Shaping a minibinder against an ERAP1-like domain

An arginine on one of the target's helices makes an unusually versatile partner, meeting aromatic rings, a hydroxyl and a carboxylate from our starting binder. The target is an ERAP1-like C-terminal domain-containing protein from a Candidatus Bathyarchaeota archaeon, and the binder is a helical chain of 63 residues. All structures and binding outcomes here are computed, and none has been measured.

Target: MNKNTSPLTRSPTSSRFSIRLLPKVLQTKRDDNSSLLRGIVAARLVLLDDKYAKEASSRFKDIADVEPDMKESVIIGYARSTNDYDGLLDRYKKSTTDENRLRYLEALTSFKKPELIAKTLDFALGGNVKRQDIRNVISYATNNPEAKDVTWQWFKTNIEKLIKIYEGTAQLSGTMRAYVSILGVGHVSEAERLFNEHPIPGADATLERLRIHDRLARVVSTS

Starting binder: MDFFEFLEEIFAHYKGDEKFKKVYEDFVKFVKKYPNDPDRSDYMNFYLEQMIKFIKKKEEKEE

A model of the two together, with the target as the first chain:
Amino acid sequence: MNKNTSPLTRSPTSSRFSIRLLPKVLQTKRDDNSSLLRGIVAARLVLLDDKYAKEASSRFKDIADVEPDMKESVIIGYARSTNDYDGLLDRYKKSTTDENRLRYLEALTSFKKPELIAKTLDFALGGNVKRQDIRNVISYATNNPEAKDVTWQWFKTNIEKLIKIYEGTAQLSGTMRAYVSILGVGHVSEAERLFNEHPIPGADATLERLRIHDRLARVVSTS
Amino acid sequence: MDFFEFLEEIFAHYKGDEKFKKVYEDFVKFVKKYPNDPDRSDYMNFYLEQMIKFIKKKEEKEE
């Protein structure tokens, strides 16, 4: 609390709120929704704040003892802090539950080094993962700011392969809508040309969403 | 606490900040336009990213 509480010192534009306090806002609640959301917020923070990622990473050696809602952020923080591709790939391959398999697949998209993210993307498309895991890899890469540009280039290079994999399914339009509308931020004209060359169901809706997201990102980036 | 309640609590700390208001309002408009979108969680993550980026920039200017 600011010790000077005069009306002028409580300006709505002044803030003492730290990003590291975001998970703590959720700690005072007793319900499962708050616990799940705290984990989601922590996972976003590790991808955007190196100090928070390093703190989370320190718990990785004792991952079995980490509470379930925080396992994701610890594992992502480890990936981001260490770039330990071989170790995390080994854990992915040895996972015996879908929950752990997906956690380590997400870790493989959470590196800070773009060349390691490209390696994961090629691994996924090279017949090493199930069809449903390809969508998961794209989703996880979309959530990593360090991965967006390399994933966008990978998507452009592989669009014909991706169309063929999902051809004749509702998954084609859904995958394009969900991920291209975010990955294409900063690349709107390229996305327009790409869909003109590779017509797919739902392209107009995807481009509409992309334009909305691109405008928002520009507002935030120019503050 | 659900995601909207969480955003409202964060918004209270930035009351009157036009940029954070824009992030919040655009998210609400997007969710209302696509109420049953199966990809809602991916869009939520994008909007969380934008909110966190905003807060980080605010912290940097105040330090």

Each candidate is compared with its parent, the best design so far. Mutated residues belong to the binder, and the partners they touch belong to the target.

1. Ile52 nestles among Ile19, Arg44, Leu45 and Leu48; Lys53 and Lys56 touch Leu48, and Lys56 also pairs with Asp49; Glu62 is free. Is a candidate with Ile52 to Glu, Lys53 to Arg, Lys56 to Leu and Glu62 to Asp predicted to bind better, worse or the same? Worse, so the parent stays. Glu52 pairs with Arg44 but loses Leu45, and Leu56 gives up the salt bridge and a backbone hydrogen bond. Putting charge in a greasy patch while removing those bonds probably costs more than the new pair returns.

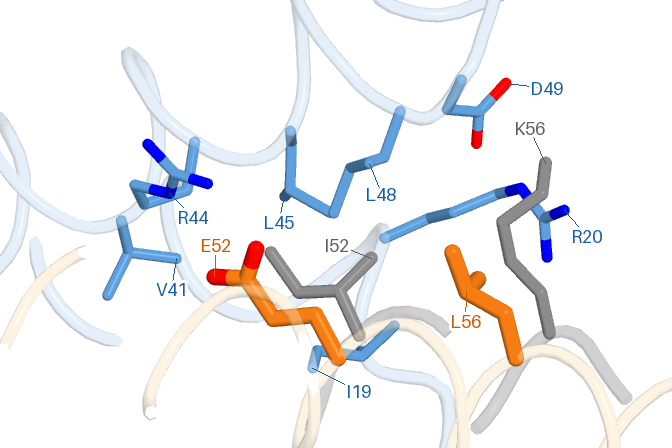
Ile52 to Glu and Lys56 to Leu near target Ile19, Arg44, Leu48 and Asp49, with old side chains gray, new ones orange and target residues blue. Here and below, any dashes link polar atoms that lie close in one sampled model; the description keeps to bonds found in a majority of the models.

2. Asp2 grazes Leu37, Phe6 lies against Leu22, Leu26, Leu37 and Val41, and Glu49 meets Leu48 and Lys148. Do Asp2 to Ala, Phe6 to Ser, Glu49 to Ser and Glu62 to Asp tighten or loosen the modelled complex? Neither, and we keep the parent. Both serines barely reach the target, but binder Leu7 and Ile10 pick up Leu37 and Leu26, perhaps compensating for the missing ring.

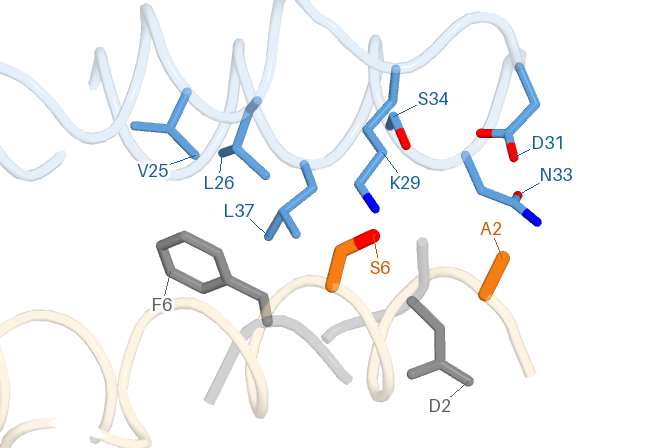
Phe6 to Ser and Asp2 to Ala near target Leu26, Asn33, Ser34 and Leu37.

3. His13 and Tyr14 both rest on Phe17. What should we expect from His13 to Ala and Tyr14 to Met? Likely improved binding, and this becomes the parent. Ala13 has no steady partner and Met14 only brushes Leu216, yet the pose shifts and binder Phe20 reaches Leu216, Val219 and Val220. Removing the rings may let the binder settle against that hydrophobic stretch.

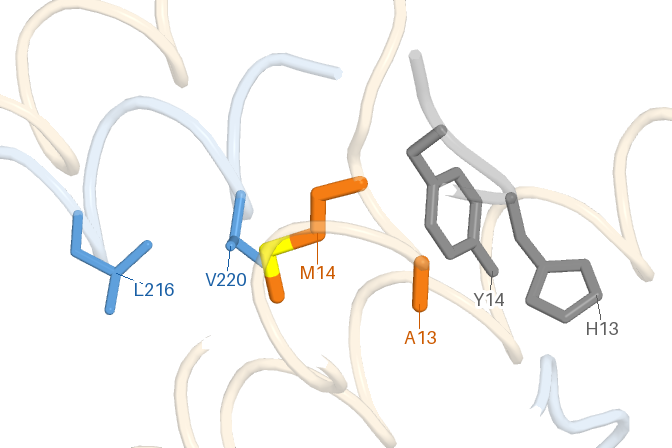
His13 to Ala and Tyr14 to Met near target Leu216 and Val220, with the old binder laid onto the new pose.

4. Phe27 touches Ile212, while Phe30 spans Ala205, Glu208, Arg209 and Ile212. Do Phe27 to Leu and Phe30 to Tyr weaken or strengthen the predicted grip? They strengthen it, and both carry forward. The same partners remain, and Tyr30 adds a hydrogen bond to the Ala205 backbone. That bond plausibly helps, though the smaller Leu27 and a shifted pose could also contribute.

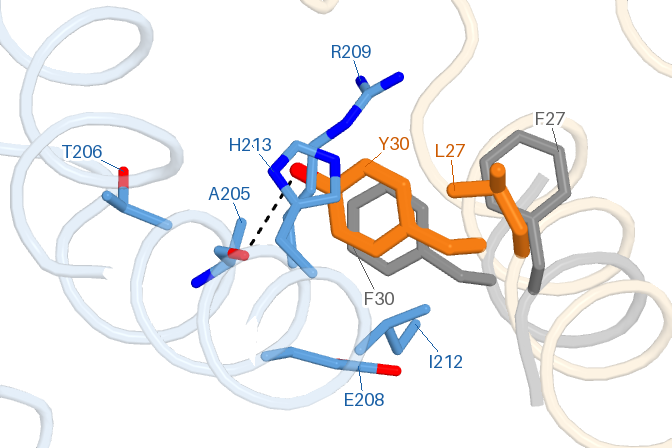
Phe30 to Tyr and Phe27 to Leu near target Ala205, Glu208, Arg209 and Ile212.

5. Phe46 covers Ile182, Val185 and His213, binder Leu48 touches Arg44, and Glu59 touches Phe17. With Phe46 to Leu, Leu48 to Met, Glu59 to Asp and Glu62 to Asp, is predicted binding better, worse or the same? About the same, so the parent stands. As the pose moves, Leu46 keeps only His213 and Asp59 loses contact, but Met48 adds Leu22. Gains and losses may cancel.

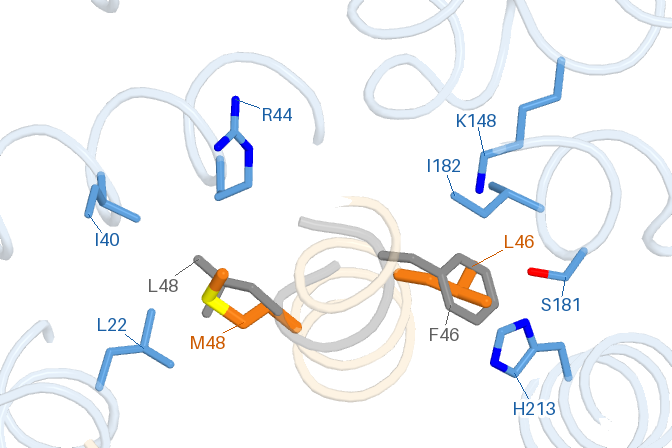
Phe46 to Leu and Leu48 to Met near target Leu22, Arg44, Ile182 and His213.

6. Asp37 forms a salt bridge with Arg209, and Met51 touches Leu26. Does the modelled complex tighten or loosen with Asp37 to His and Met51 to Phe? Neither, and the parent remains. His37 hydrogen-bonds to Arg177 instead, and Phe51 moves to Leu22. Each trades one partner for another, suggesting that this salt bridge is replaceable.

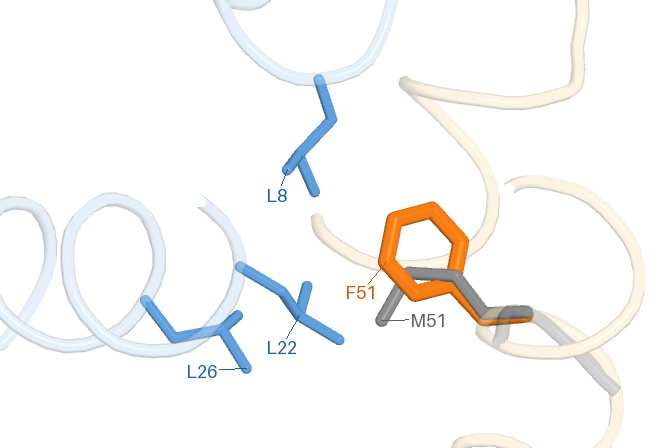
Met51 to Phe near target Leu8, Leu22 and Leu26.

7. Glu9 skims Val25, and Phe46 again covers Ile182, Val185 and His213. What is the expected outcome of Glu9 to Ile and Phe46 to Tyr? Likely comparable binding, with no change of parent. Ile9 has no steady contact. Tyr46 bonds to the His213 backbone but loses Val185, apparently an even exchange.

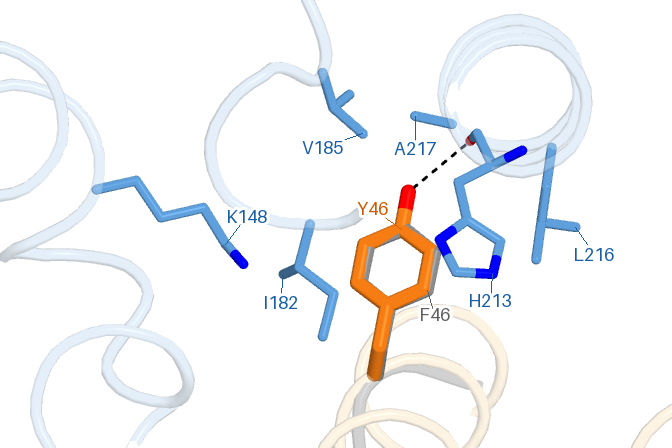
Phe46 to Tyr near target Ile182, Val185 and His213.

8. Asn45 touches Arg44 and Asn143, Tyr47 bonds to Arg209 and His213, Lys57 meets Val220 and Ser221, and Glu59 touches Phe17. Would Asn45 to Gly, Tyr47 to Leu, Lys57 to Ala and Glu59 to Ser weaken or strengthen the computed grip? It is essentially unchanged, and the parent stays. The replacements make glancing contact at most, while binder Glu49 pairs with Arg44. The contacts do not readily explain why so much loss is tolerated.

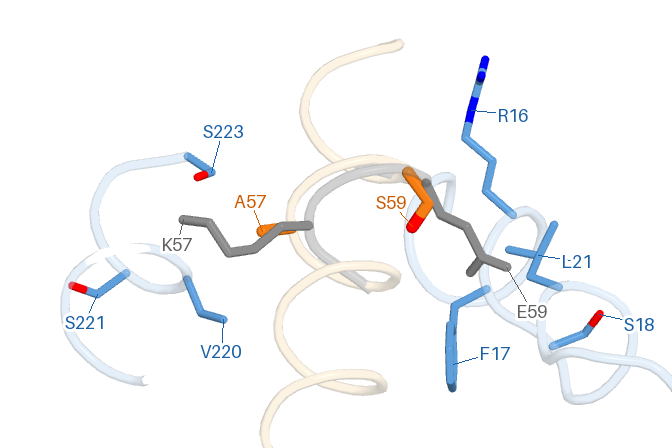
Glu59 to Ser and Lys57 to Ala near target Phe17, Leu21, Val220 and Ser221.

9. Phe20 lies on Leu216, Val219 and Val220, Asp37 pairs with Arg209, Asp42 bonds to Ser139 and Asn143, and Ile55 touches Phe17. Do Phe20 to Gln, Asp37 to Tyr, Asp42 to Leu and Ile55 to Val give better, worse or similar predicted binding? Better, making this the new parent. Gln20 keeps only Val219 and Tyr37 barely meets Arg209, but Leu42 settles against Ser139, Thr142 and Tyr179, and Val55 adds Ile19. In the shifted pose, binder Asp39 bonds to Thr175. Leucine may cover its patch without the cost of stripping water from a carboxylate, although no mutation is tested alone.

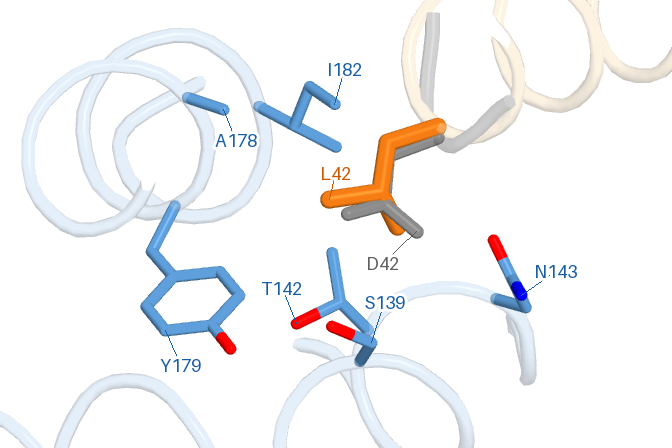
Asp42 to Leu near target Ser139, Thr142, Asn143 and Tyr179.

10. Phe11 and Gln50 touch Leu216, Tyr30 bonds to the Ala205 backbone, and Tyr34 rests on Ala205. In the model, do Phe11 to Gln, Tyr30 to Phe, Tyr34 to Asn and Gln50 to Leu tighten or loosen the complex? They loosen it, so we retain the parent. The pose shifts, Gln11 loses contact, Phe30 lacks the hydrogen bond and Asn34 barely reaches Ala205. Leu50 adds Ala217, but the lost aromatic packing and hydroxyl probably matter more.

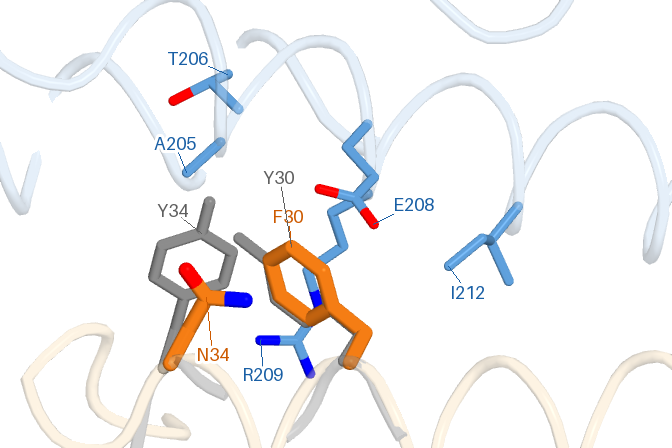
Tyr30 to Phe and Tyr34 to Asn near target Ala205, Glu208, Arg209 and Ile212.

11. Phe3 only grazes Arg209, and Gln50 touches Leu216. How is binding expected to fare with Phe3 to Leu and Gln50 to Leu? It is likely impaired, and the parent stands. Leu3 still grazes Arg209 and Leu50 again adds Ala217. As in the previous candidate, binder Phe46 loses Val185 and Ala13 loses Phe17. Leu50 may therefore disturb the fit despite its extra contact, though it never appears alone.

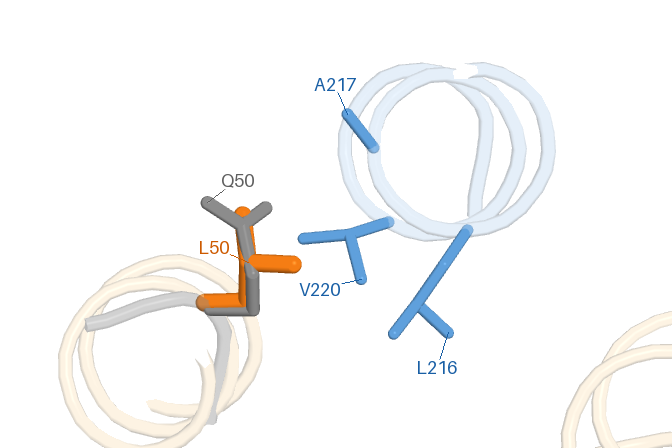
Gln50 to Leu near target Leu216, Ala217 and Val220.

12. Asn45 touches Arg44 and bonds to Asn143, while Phe46 holds its usual patch. Is the predicted grip weakened or strengthened by Asn45 to Leu and Phe46 to Tyr? Weakened, so neither is kept. Leu45 cannot make that hydrogen bond, Tyr46 again exchanges Val185 for a backbone bond, and binder Asp39 loses Thr175. Earlier candidates with Gly45 or Tyr46 held level, so leucine's greasy bulk among polar partners, or this combination in the newer parent, may be responsible.

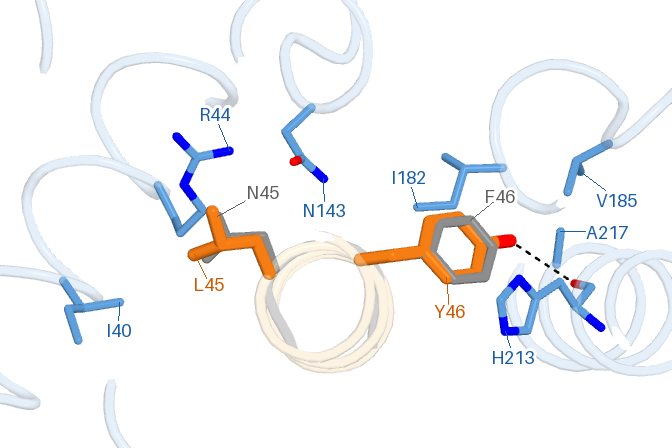
Phe46 to Tyr and Asn45 to Leu near target Arg44, Asn143, Ile182 and His213.

13. Ala12 brushes Phe17, and Tyr37 brushes Arg209. Are Ala12 to Lys and Tyr37 to Glu predicted to be better, worse or the same? About the same, leaving the parent in place. Lys12 finds no steady partner. Glu37 restores a salt bridge to Arg209, but binder Asp39 loses its own with Arg135, possibly offsetting the gain.

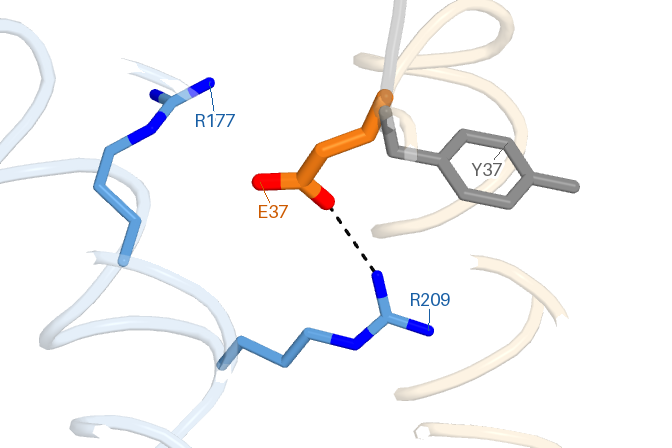
Tyr37 to Glu near target Arg177 and Arg209.

14. Glu9 barely meets Thr9, and Gln20 touches Val219. Do Glu9 to Leu and Gln20 to Arg tighten or loosen the computed complex? Neither, so the parent continues. Leu9 merely skims Leu26, while Arg20 keeps Val219 and bonds to Ser223. A bond at the end of the target chain is probably too exposed to add much.

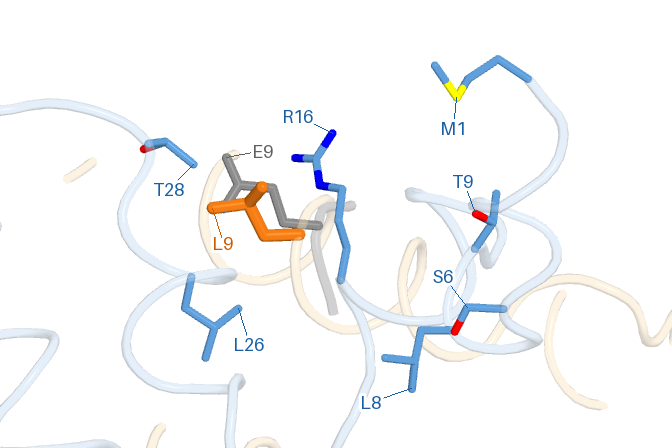
Glu9 to Leu near target Leu8, Thr9 and Leu26.

15. Glu5 has no steady partner, and Lys33 pairs with Glu208. What outcome is expected from Glu5 to Arg and Lys33 to Arg? Likely comparable binding, and the parent is kept. Arg5 reaches Val25 and Arg33 preserves the salt bridge, suggesting that either positive side chain serves at 33.

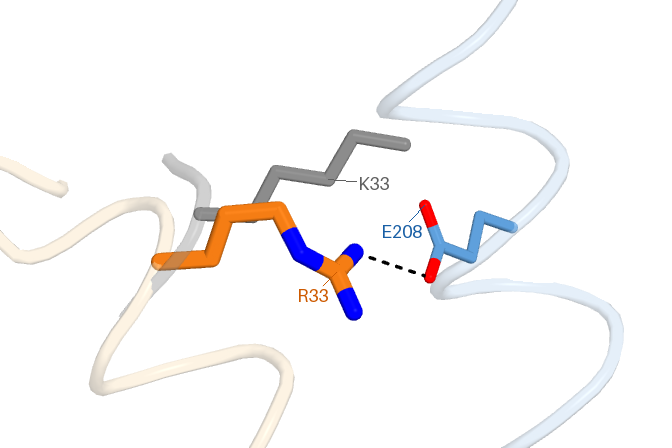
Lys33 to Arg beside target Glu208.

The best design is candidate 9, which also carries the mutations of candidates 3 and 4. Its interface is modelled with confidence, and it is predicted to bind far better than the start.

Final binder: MDFFEFLEEIFAAMKGDEKQKKVYEDLVKYVKKYPNYPDRSLYMNFYLEQMIKFVKKKEEKEE

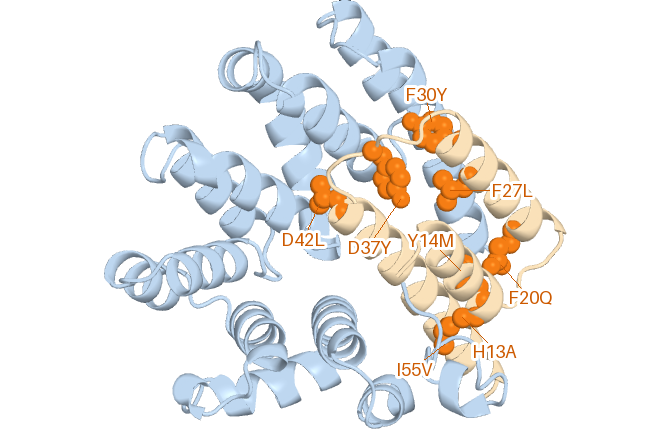
The final complex, with the target pale blue, the binder pale orange and side chains that differ from the start as orange spheres.

What does this target want? Since the mutations come in groups, each preference is an inference. Along the target helix from Ala205 to Val220, the predictions favor binder Tyr30 with its backbone hydrogen bond, Leu27 against Ile212, and aromatic rings at 11 and 34. They also favor leucine at binder position 42 against target Tyr179, a hydrophobic residue at 52 beside target Leu45, and Lys56 facing target Asp49. Binder Asp39 near target Arg135 and Thr175, a positive charge at 33, and the compact Ala13 and Val55 belong to the preferred arrangement too.

Binder position 46 tolerates alternatives in some settings, though none beats phenylalanine, and position 37 needs no salt bridge to target Arg209. The predictions argue against combining an acid at 52 with leucine at 56, and against leucine at 45 or 50 in the combinations tried. They favor added contacts only where the surrounding fit holds.